Scientist: The target is an archaeal glutaredoxin domain-containing protein: MTAKSSEMKSTHAPSVKMYSTPSCVYCNMAKSFFKRNNVKFEEADVASDLKAREEMFRKSGQMGVPVIDVGGKIVIGFDERTLRTLLHLK

The starting nanobody is: QVQLQESGGGLVQAGGSLRLSCAASGTTISNRSSGWYRQAPGKERELVAGIYSDGGTVYADSVKGRFTISRDNAKNTVYLQMNSLKPEDTAVYYCAVSRREGFFNPRTDAYWGQGTQVTVSS

The predicted pose of the binder on its target:
């Protein structure tokens, strides 16, 4: 049992969840950004998942995509500068 | 050319009701998300109520149970029924319709109306 792996996961990499739809241009740009920077993320399709749609609105006050939750901090739209700050990217 | 014409605003006493209408021309609202936003002086514009292309609705907590958004696809019109109005509902109300079909965010990629003033006196 090593403290290294659990400590690194809990303190180093914030969770990322993106509310999206398949046809959303800015959502696809955000996914490309995450992939380029090796950011692990979850995706929820608000067109088909009504629970995710309600969750997105509750977190953001927004009815549309993308909405990106970085460790509890809500980013509306694809705001690369803010995402770089929250994800500790240069 | 797309135009959104809001109507139904005005001055009303607290506890009263108003019905806002947003008639769209140059685009079809049935396959788009639409919303009513409001902006009080010195505050940011906030979503009050929204309706998705599939008919699903969302409401700000401050208006739940008092306001109802609806859509008449045949008239290409979005409505906001506002009941039990309070002075804090005083704002300019804007209709927004998504510029893209589907679930795009009307706030970031939308056609906007010119706004209609709602003033609620005590």
């Amino acid at each position: 049992m090593t403290a290294k792996s659990s400590e690194m996961k809990s303190t180093h990499a914030p969770s990322v969840k993106m509310y999206s739809t398949p046809s959303c241009v800015y959502c696809n740009m955000a996914k490309s950004f995450f992939k380029r920077n090796n950011v692990k993320f979850e995706e929820a399709d608000v067109a088909s998942d009504l629970k995710a749609r309600e969750e997105m609105f509750r977190k953001s006050g927004q009815m549309g995509v993308p909405v990106i939750d970085v460790g509890g901090k809500i980013v509306i739209g694809f705001d690369e500068r803010t995402l770089r700050t929250l994800l500790h990217l240069k | 050319q797309v135009q959104l014409q809001e109507s139904g605003g005005g001055l009303v006493q607290a506890g009263g009701s108003l019905r806002l209408s947003c008639a769209a021309s140059g685009t079809t609202i049935s396959n788009r998300s639409s919303g009513w936003y409001r902006q009080a002086p010195g505050k940011e514009r906030e979503l009050v109520a929204g309706i998705y292309s599939d008919g699903g609705t969302v409401y700000a907590d401050s208006v739940k149970g008092r306001f109802t958004i609806s859509r008449d696809n045949a008239k290409n019109t979005v409505y906001l029924q506002m009941n039990s109005l309070k002075p804090e509902d005083t704002a300019v109300y804007y209709c927004a319709v998504s510029r893209r079909e589907g679930f795009f965010n009307p706030r970031t990629d939308a056609y906007w109306g010119q706004g209609t003033q709602v003033t609620v006196s005590s």

Colleague: Every structure here, and every gain, loss or tie, is computed rather than measured.

Scientist: Numbering sequentially along each chain, what does Y52W in the binder's CDR2 do?

Colleague: It is predicted to be neutral. Like tyrosine, tryptophan lies against the target's Arg53 and Met63 and hydrogen-bonds to the Met63 backbone. The binder's Phe103 gains a backbone hydrogen bond with target Val65, without a net benefit. The starting design remains the current lead.

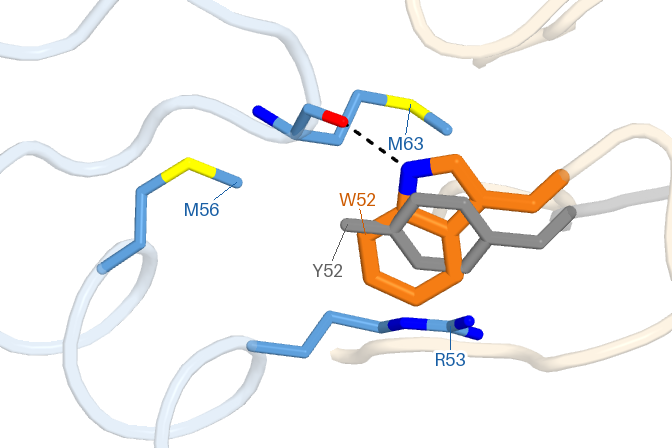
Y52W near target Arg53, Met56 and Met63, with the old side chain gray, the new one orange and target residues blue. Here and below, any dashes link polar atoms that lie close in one sampled model; the discussion ignores those that don't recur across predictions.

Scientist: And Y52W together with N105Y in CDR3?

Colleague: Computed binding goes up, and both changes carry forward. Trp52 alone was neutral, so N105Y seems to make the difference, at least in its company. The contacts don't show why: Asn105 hydrogen-bonded to target Gln62 and rested on Gly64, whereas tyrosine only grazes Gly64 and Val65.

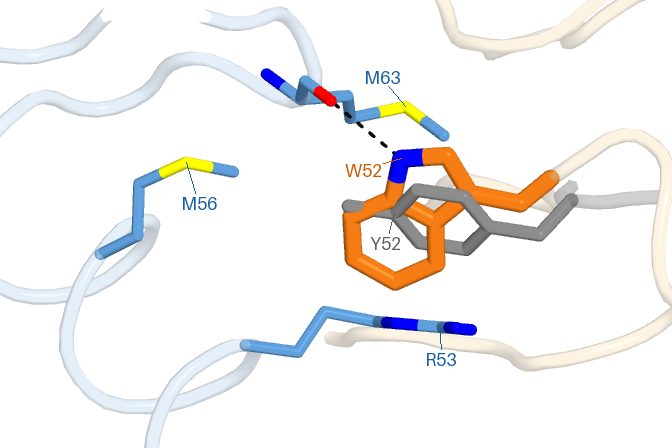
Y52W beside target Arg53, Met56 and Met63.

Scientist: What about S34M in CDR1, with W52F and F103V?

Colleague: That is a poorer predicted binder. Phe103 covered the target's Thr21, Val46, Ala47 and Arg53, while valine merely brushes Met63. Phe52 keeps the packing but has no donor for the hydrogen bond to the Met63 backbone. Residue 34 skims Met63 either way. Either loss could be responsible, and the current lead stays.

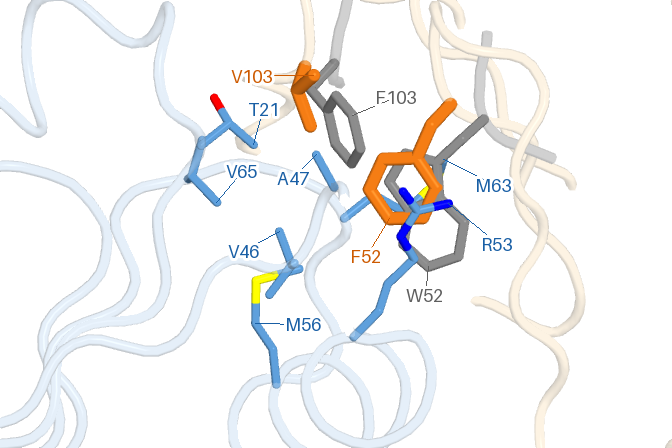
F103V and W52F, with target Thr21, Val46, Ala47, Arg53 and Met63.

Scientist: How does the step with S34A, E101P and F103W fare?

Colleague: The modelled interaction gets stronger, making this the current lead. Trp103 keeps phenylalanine's contacts and reaches target Val65 too. The binder's Phe104 gains a backbone hydrogen bond with Val65, and Tyr105 settles against target Cys24 and Tyr26. Ala34 still only skims Met63, and residue 101 has no lasting contact before or after. The larger ring may fill its site better and proline may stiffen CDR3, but the credit can't be divided.

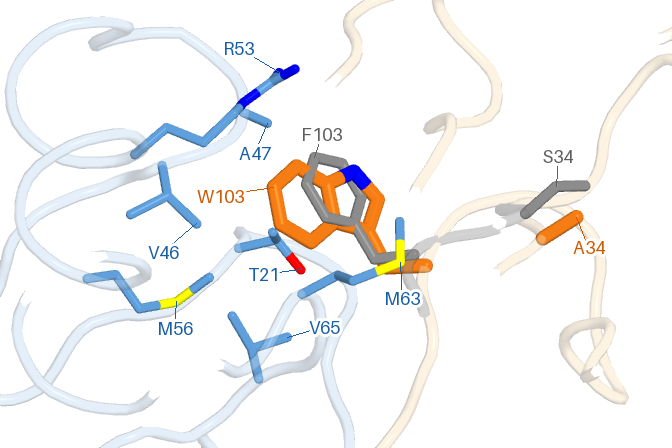
F103W and S34A, with target Thr21, Val46, Ala47, Arg53, Met63 and Val65.

Scientist: Suppose we make D54W in CDR2 and Y105G.

Colleague: Computed binding drops sharply. Asp54's salt bridge with target Arg53 gives way to tryptophan packing on Val46, Ala47 and Arg53. Glycine loses Tyr105's hold on Cys24, Tyr26 and Val65, just grazing Gln62 and Gly64. The pose shifts, and the binder's Trp103 leaves Thr21, Val46 and Ala47 for Tyr26. The new contacts apparently cannot repay those losses.

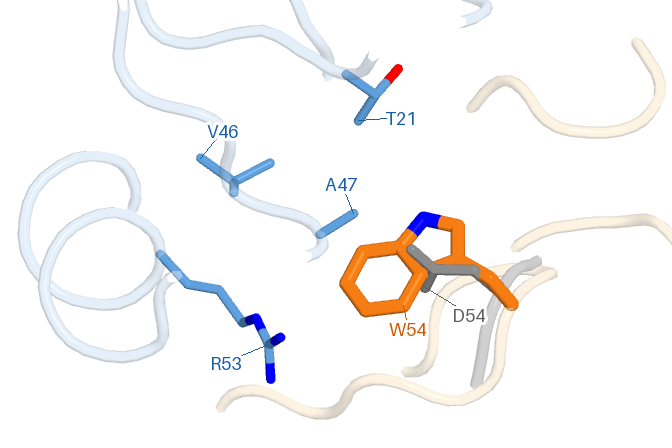
D54W near target Thr21, Val46, Ala47 and Arg53, with the old binder laid onto the new pose.

Scientist: And D54T by itself?

Colleague: It is predicted to be damaging. Uncharged threonine makes only glancing contact with target Arg53, where aspartate formed a salt bridge. This isolated change suggests that the charge pairing matters, and Asp54 stays.

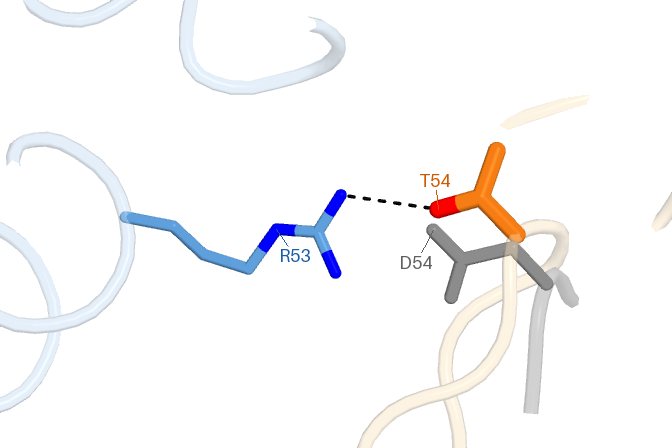
D54T beside target Arg53.

Scientist: What happens with G50D in CDR2 and F104M in CDR3?

Colleague: The modelled interaction gets far weaker. Gly50 sat at the edge of target Met63, while Phe104 packed against it and made the backbone hydrogen bond to Val65. The variant has no reliable pose, so its contacts can't be read. A charge beside methionine or the lost ring could each be costly.

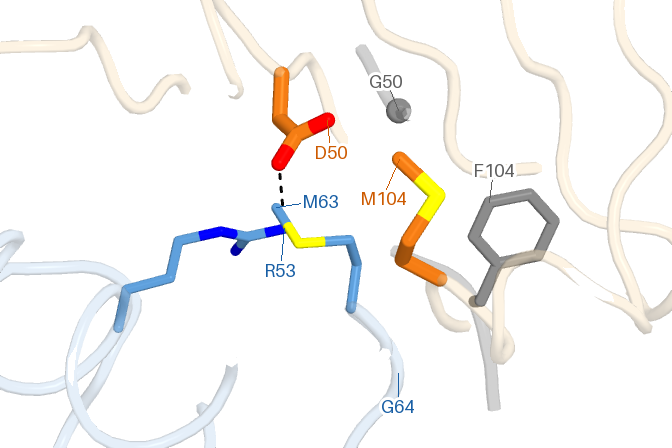
F104M and G50D, with target Arg53, Met63 and Gly64.

Scientist: How about G50A with V58D, both in CDR2?

Colleague: This is a much poorer predicted binder, again without a trustworthy pose. The binder's Val58 rested on target Phe57, a nonpolar surface ill suited to aspartate. Residue 50 may also lack room for a side chain, but neither change there comes alone, so that is a guess.

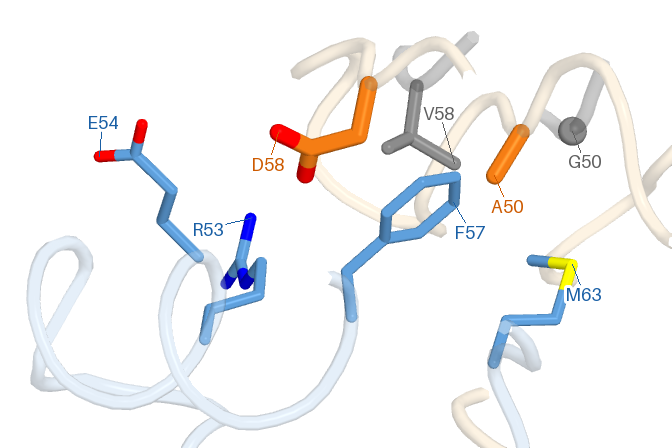
V58D and G50A, with target Arg53, Glu54, Phe57 and Met63.

Scientist: Take S33D in CDR1 with D54S.

Colleague: The pair is predicted to be strongly deleterious. Ser54 offers target Arg53 a hydrogen bond in place of the salt bridge. Asp33 presses on Met63, which serine only brushed, putting charge against a nonpolar side chain. The binder's Tyr105 also trades Cys24 for Pro66 and Gly77. The lost charge pair fits the D54T result, though Asp33 may add to the cost.

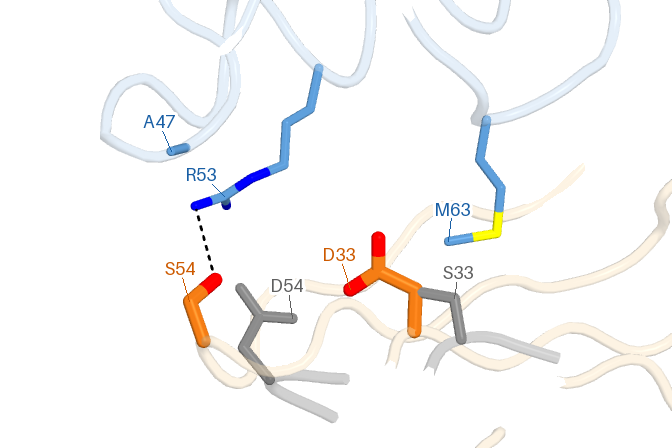
D54S and S33D, with target Ala47, Arg53 and Met63.

Scientist: What does W103A do alone?

Colleague: Computed binding goes down steeply. Tryptophan spanned target Thr21, Val46, Ala47, Arg53 and Val65, and alanine keeps no steady contact. The binder's Pro106 also comes away from Gly64 and Val65, suggesting that the big ring both covers this patch and supports the rest of CDR3.

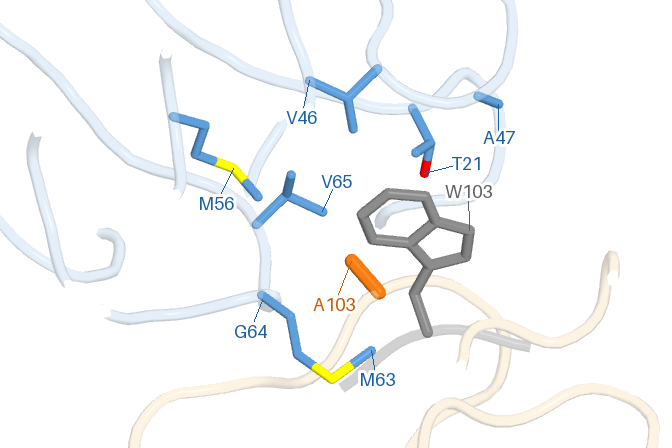
W103A, with target Thr21, Val46, Ala47, Gly64 and Val65.

Scientist: And S33N with F104L?

Colleague: The modelled interaction weakens. Residue 33 still just skims target Met63. Leu104 loses phenylalanine's packing on Met63 and the backbone bond to Val65, touching Tyr26, Gly64 and Val65 only lightly. The pose shifts, and the binder's Tyr105 leaves Cys24 and Tyr26 for Met63. The ring at 104 may help position the loop, though this step doesn't isolate it.

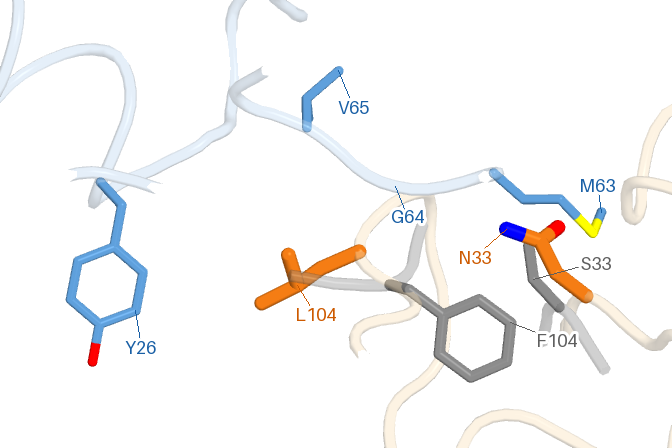
F104L and S33N, with target Tyr26, Met63, Gly64 and Val65.

Scientist: What is the effect of G56L in CDR2?

Colleague: It is predicted to be advantageous and joins the current lead. Glycine only grazed target Arg53, whereas leucine packs against Leu50 on the same helix. Bringing the two leucines together probably buries additional nonpolar surface.

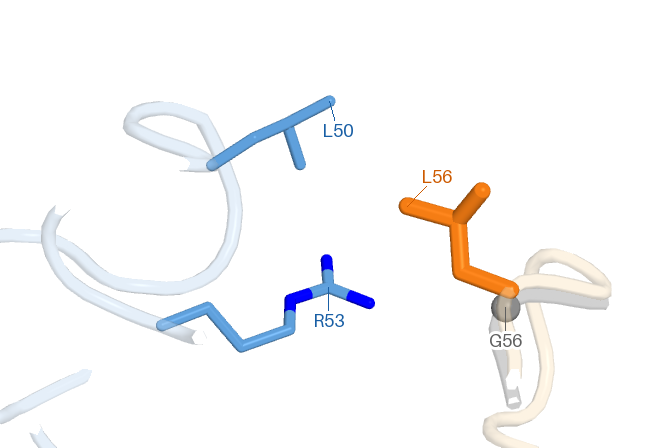
G56L beside target Leu50 and Arg53.

Scientist: And Y105F?

Colleague: It gives a far poorer predicted binder. Tyrosine lay against target Cys24, Tyr26 and Val65, but phenylalanine goes to Met63. The binder's Trp103 loses Val65, and Phe104 loses its backbone bond to that residue. Only a hydroxyl is removed, so it may help orient the ring, although no hydrogen bond from it appears.

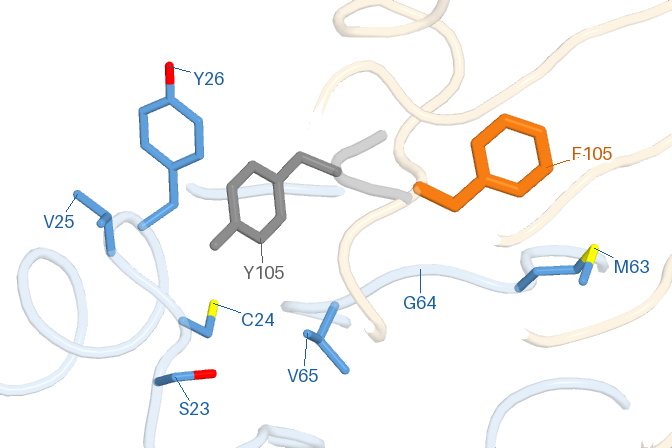
Y105F, with target Cys24, Tyr26, Met63 and Val65.

Scientist: What about R100D, W103V and P106R, all in CDR3?

Colleague: Computed binding goes down. Residue 100 has no steady contact in either form. Val103 gives up tryptophan's broad coverage for a light touch on target Arg53. Pro106 packed on Gly64, Val65 and Ile76, while arginine only skims that area. The binder's Phe104 moves onto Thr21, Val46 and Arg53, perhaps partly replacing the tryptophan, but loses its Val65 bond, and Tyr105 leaves Cys24 and Tyr26. No single change can be blamed.

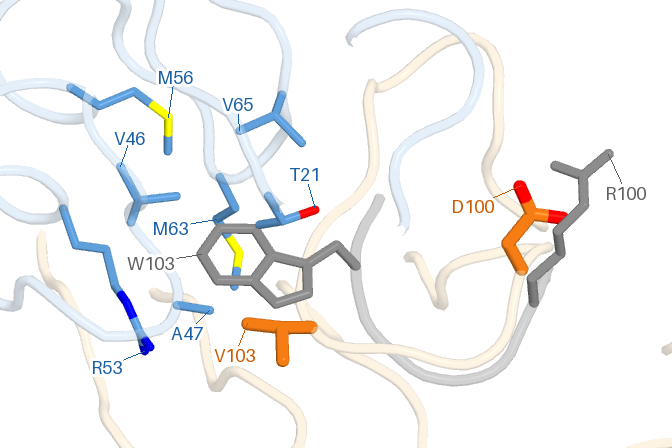
W103V and R100D, with target Thr21, Val46, Ala47, Arg53, Met63 and Val65.

Scientist: How do A34L, Y59F in CDR2 and Y105L fare together?

Colleague: They are predicted to be highly damaging. Binder residues 34 and 59 keep their faint contacts with target Met63 and Phe57, respectively. Leu105 abandons Cys24, Tyr26 and Val65 for Met63, and Phe104's backbone bond to Val65 disappears. The resemblance to Y105F points toward position 105, without clearing the other changes.

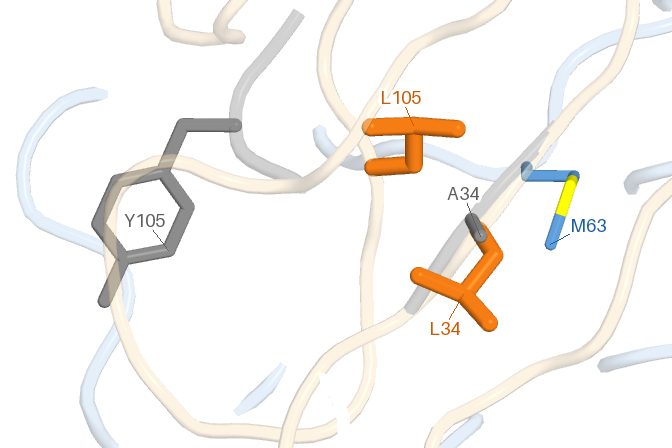
Y105L and A34L near target Met63, with the old binder laid onto the new pose.

Scientist: And G102D in CDR3?

Colleague: The modelled interaction gets weaker. Glycine had no steady contact and aspartate just brushes target Ser23, so the contacts explain little. The loop may need glycine's backbone freedom next to Trp103.

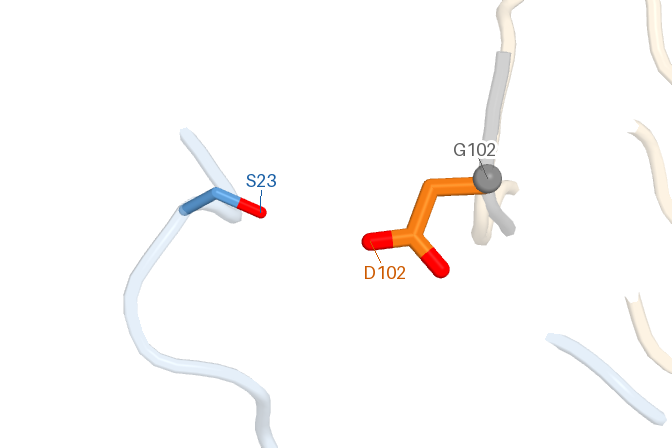
G102D beside target Ser23.

Scientist: Which design comes out best overall?

Colleague: The one carrying S34A, Y52W, G56L, E101P, F103W and N105Y. It is a far better predicted binder than the start, and its interface is modelled with confidence: QVQLQESGGGLVQAGGSLRLSCAASGTTISNRSAGWYRQAPGKERELVAGIWSDGLTVYADSVKGRFTISRDNAKNTVYLQMNSLKPEDTAVYYCAVSRRPGWFYPRTDAYWGQGTQVTVSS

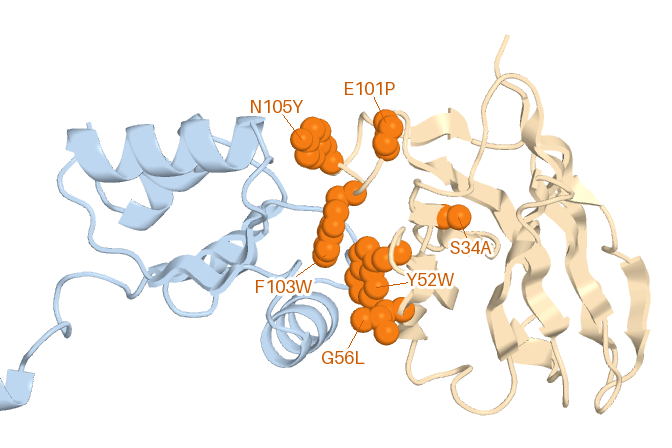
The final complex, with the target pale blue, the binder pale orange and side chains that differ from the start as orange spheres.

Scientist: So what does this target want from a binder?

Colleague: The predictions favor an aromatic CDR3 laid over the target's loops. That means tryptophan at 103 across Thr21, Val46, Ala47 and Arg53, and tyrosine specifically at 105 against Cys24, Tyr26 and Val65. With less direct evidence, they favor Phe104 on Met63, its backbone bonded to Val65, and Pro106 against Gly64, Val65 and Ile76.

In CDR2, they favor aspartate at 54 to pair with target Arg53, leucine at 56 to meet Leu50, and a hydrogen-bonding aromatic at 52, tyrosine or tryptophan, for Met63. The binder's Val58 and framework Leu47 supply nonpolar cover for Phe57.

They argue against shrinking residue 103, removing the hydroxyl at 105, neutralizing 54 or putting aspartate at 102. More tentatively, since those changes come only in combinations, they favor keeping Gly50 and avoiding acidic side chains next to the target's Met63 and Phe57.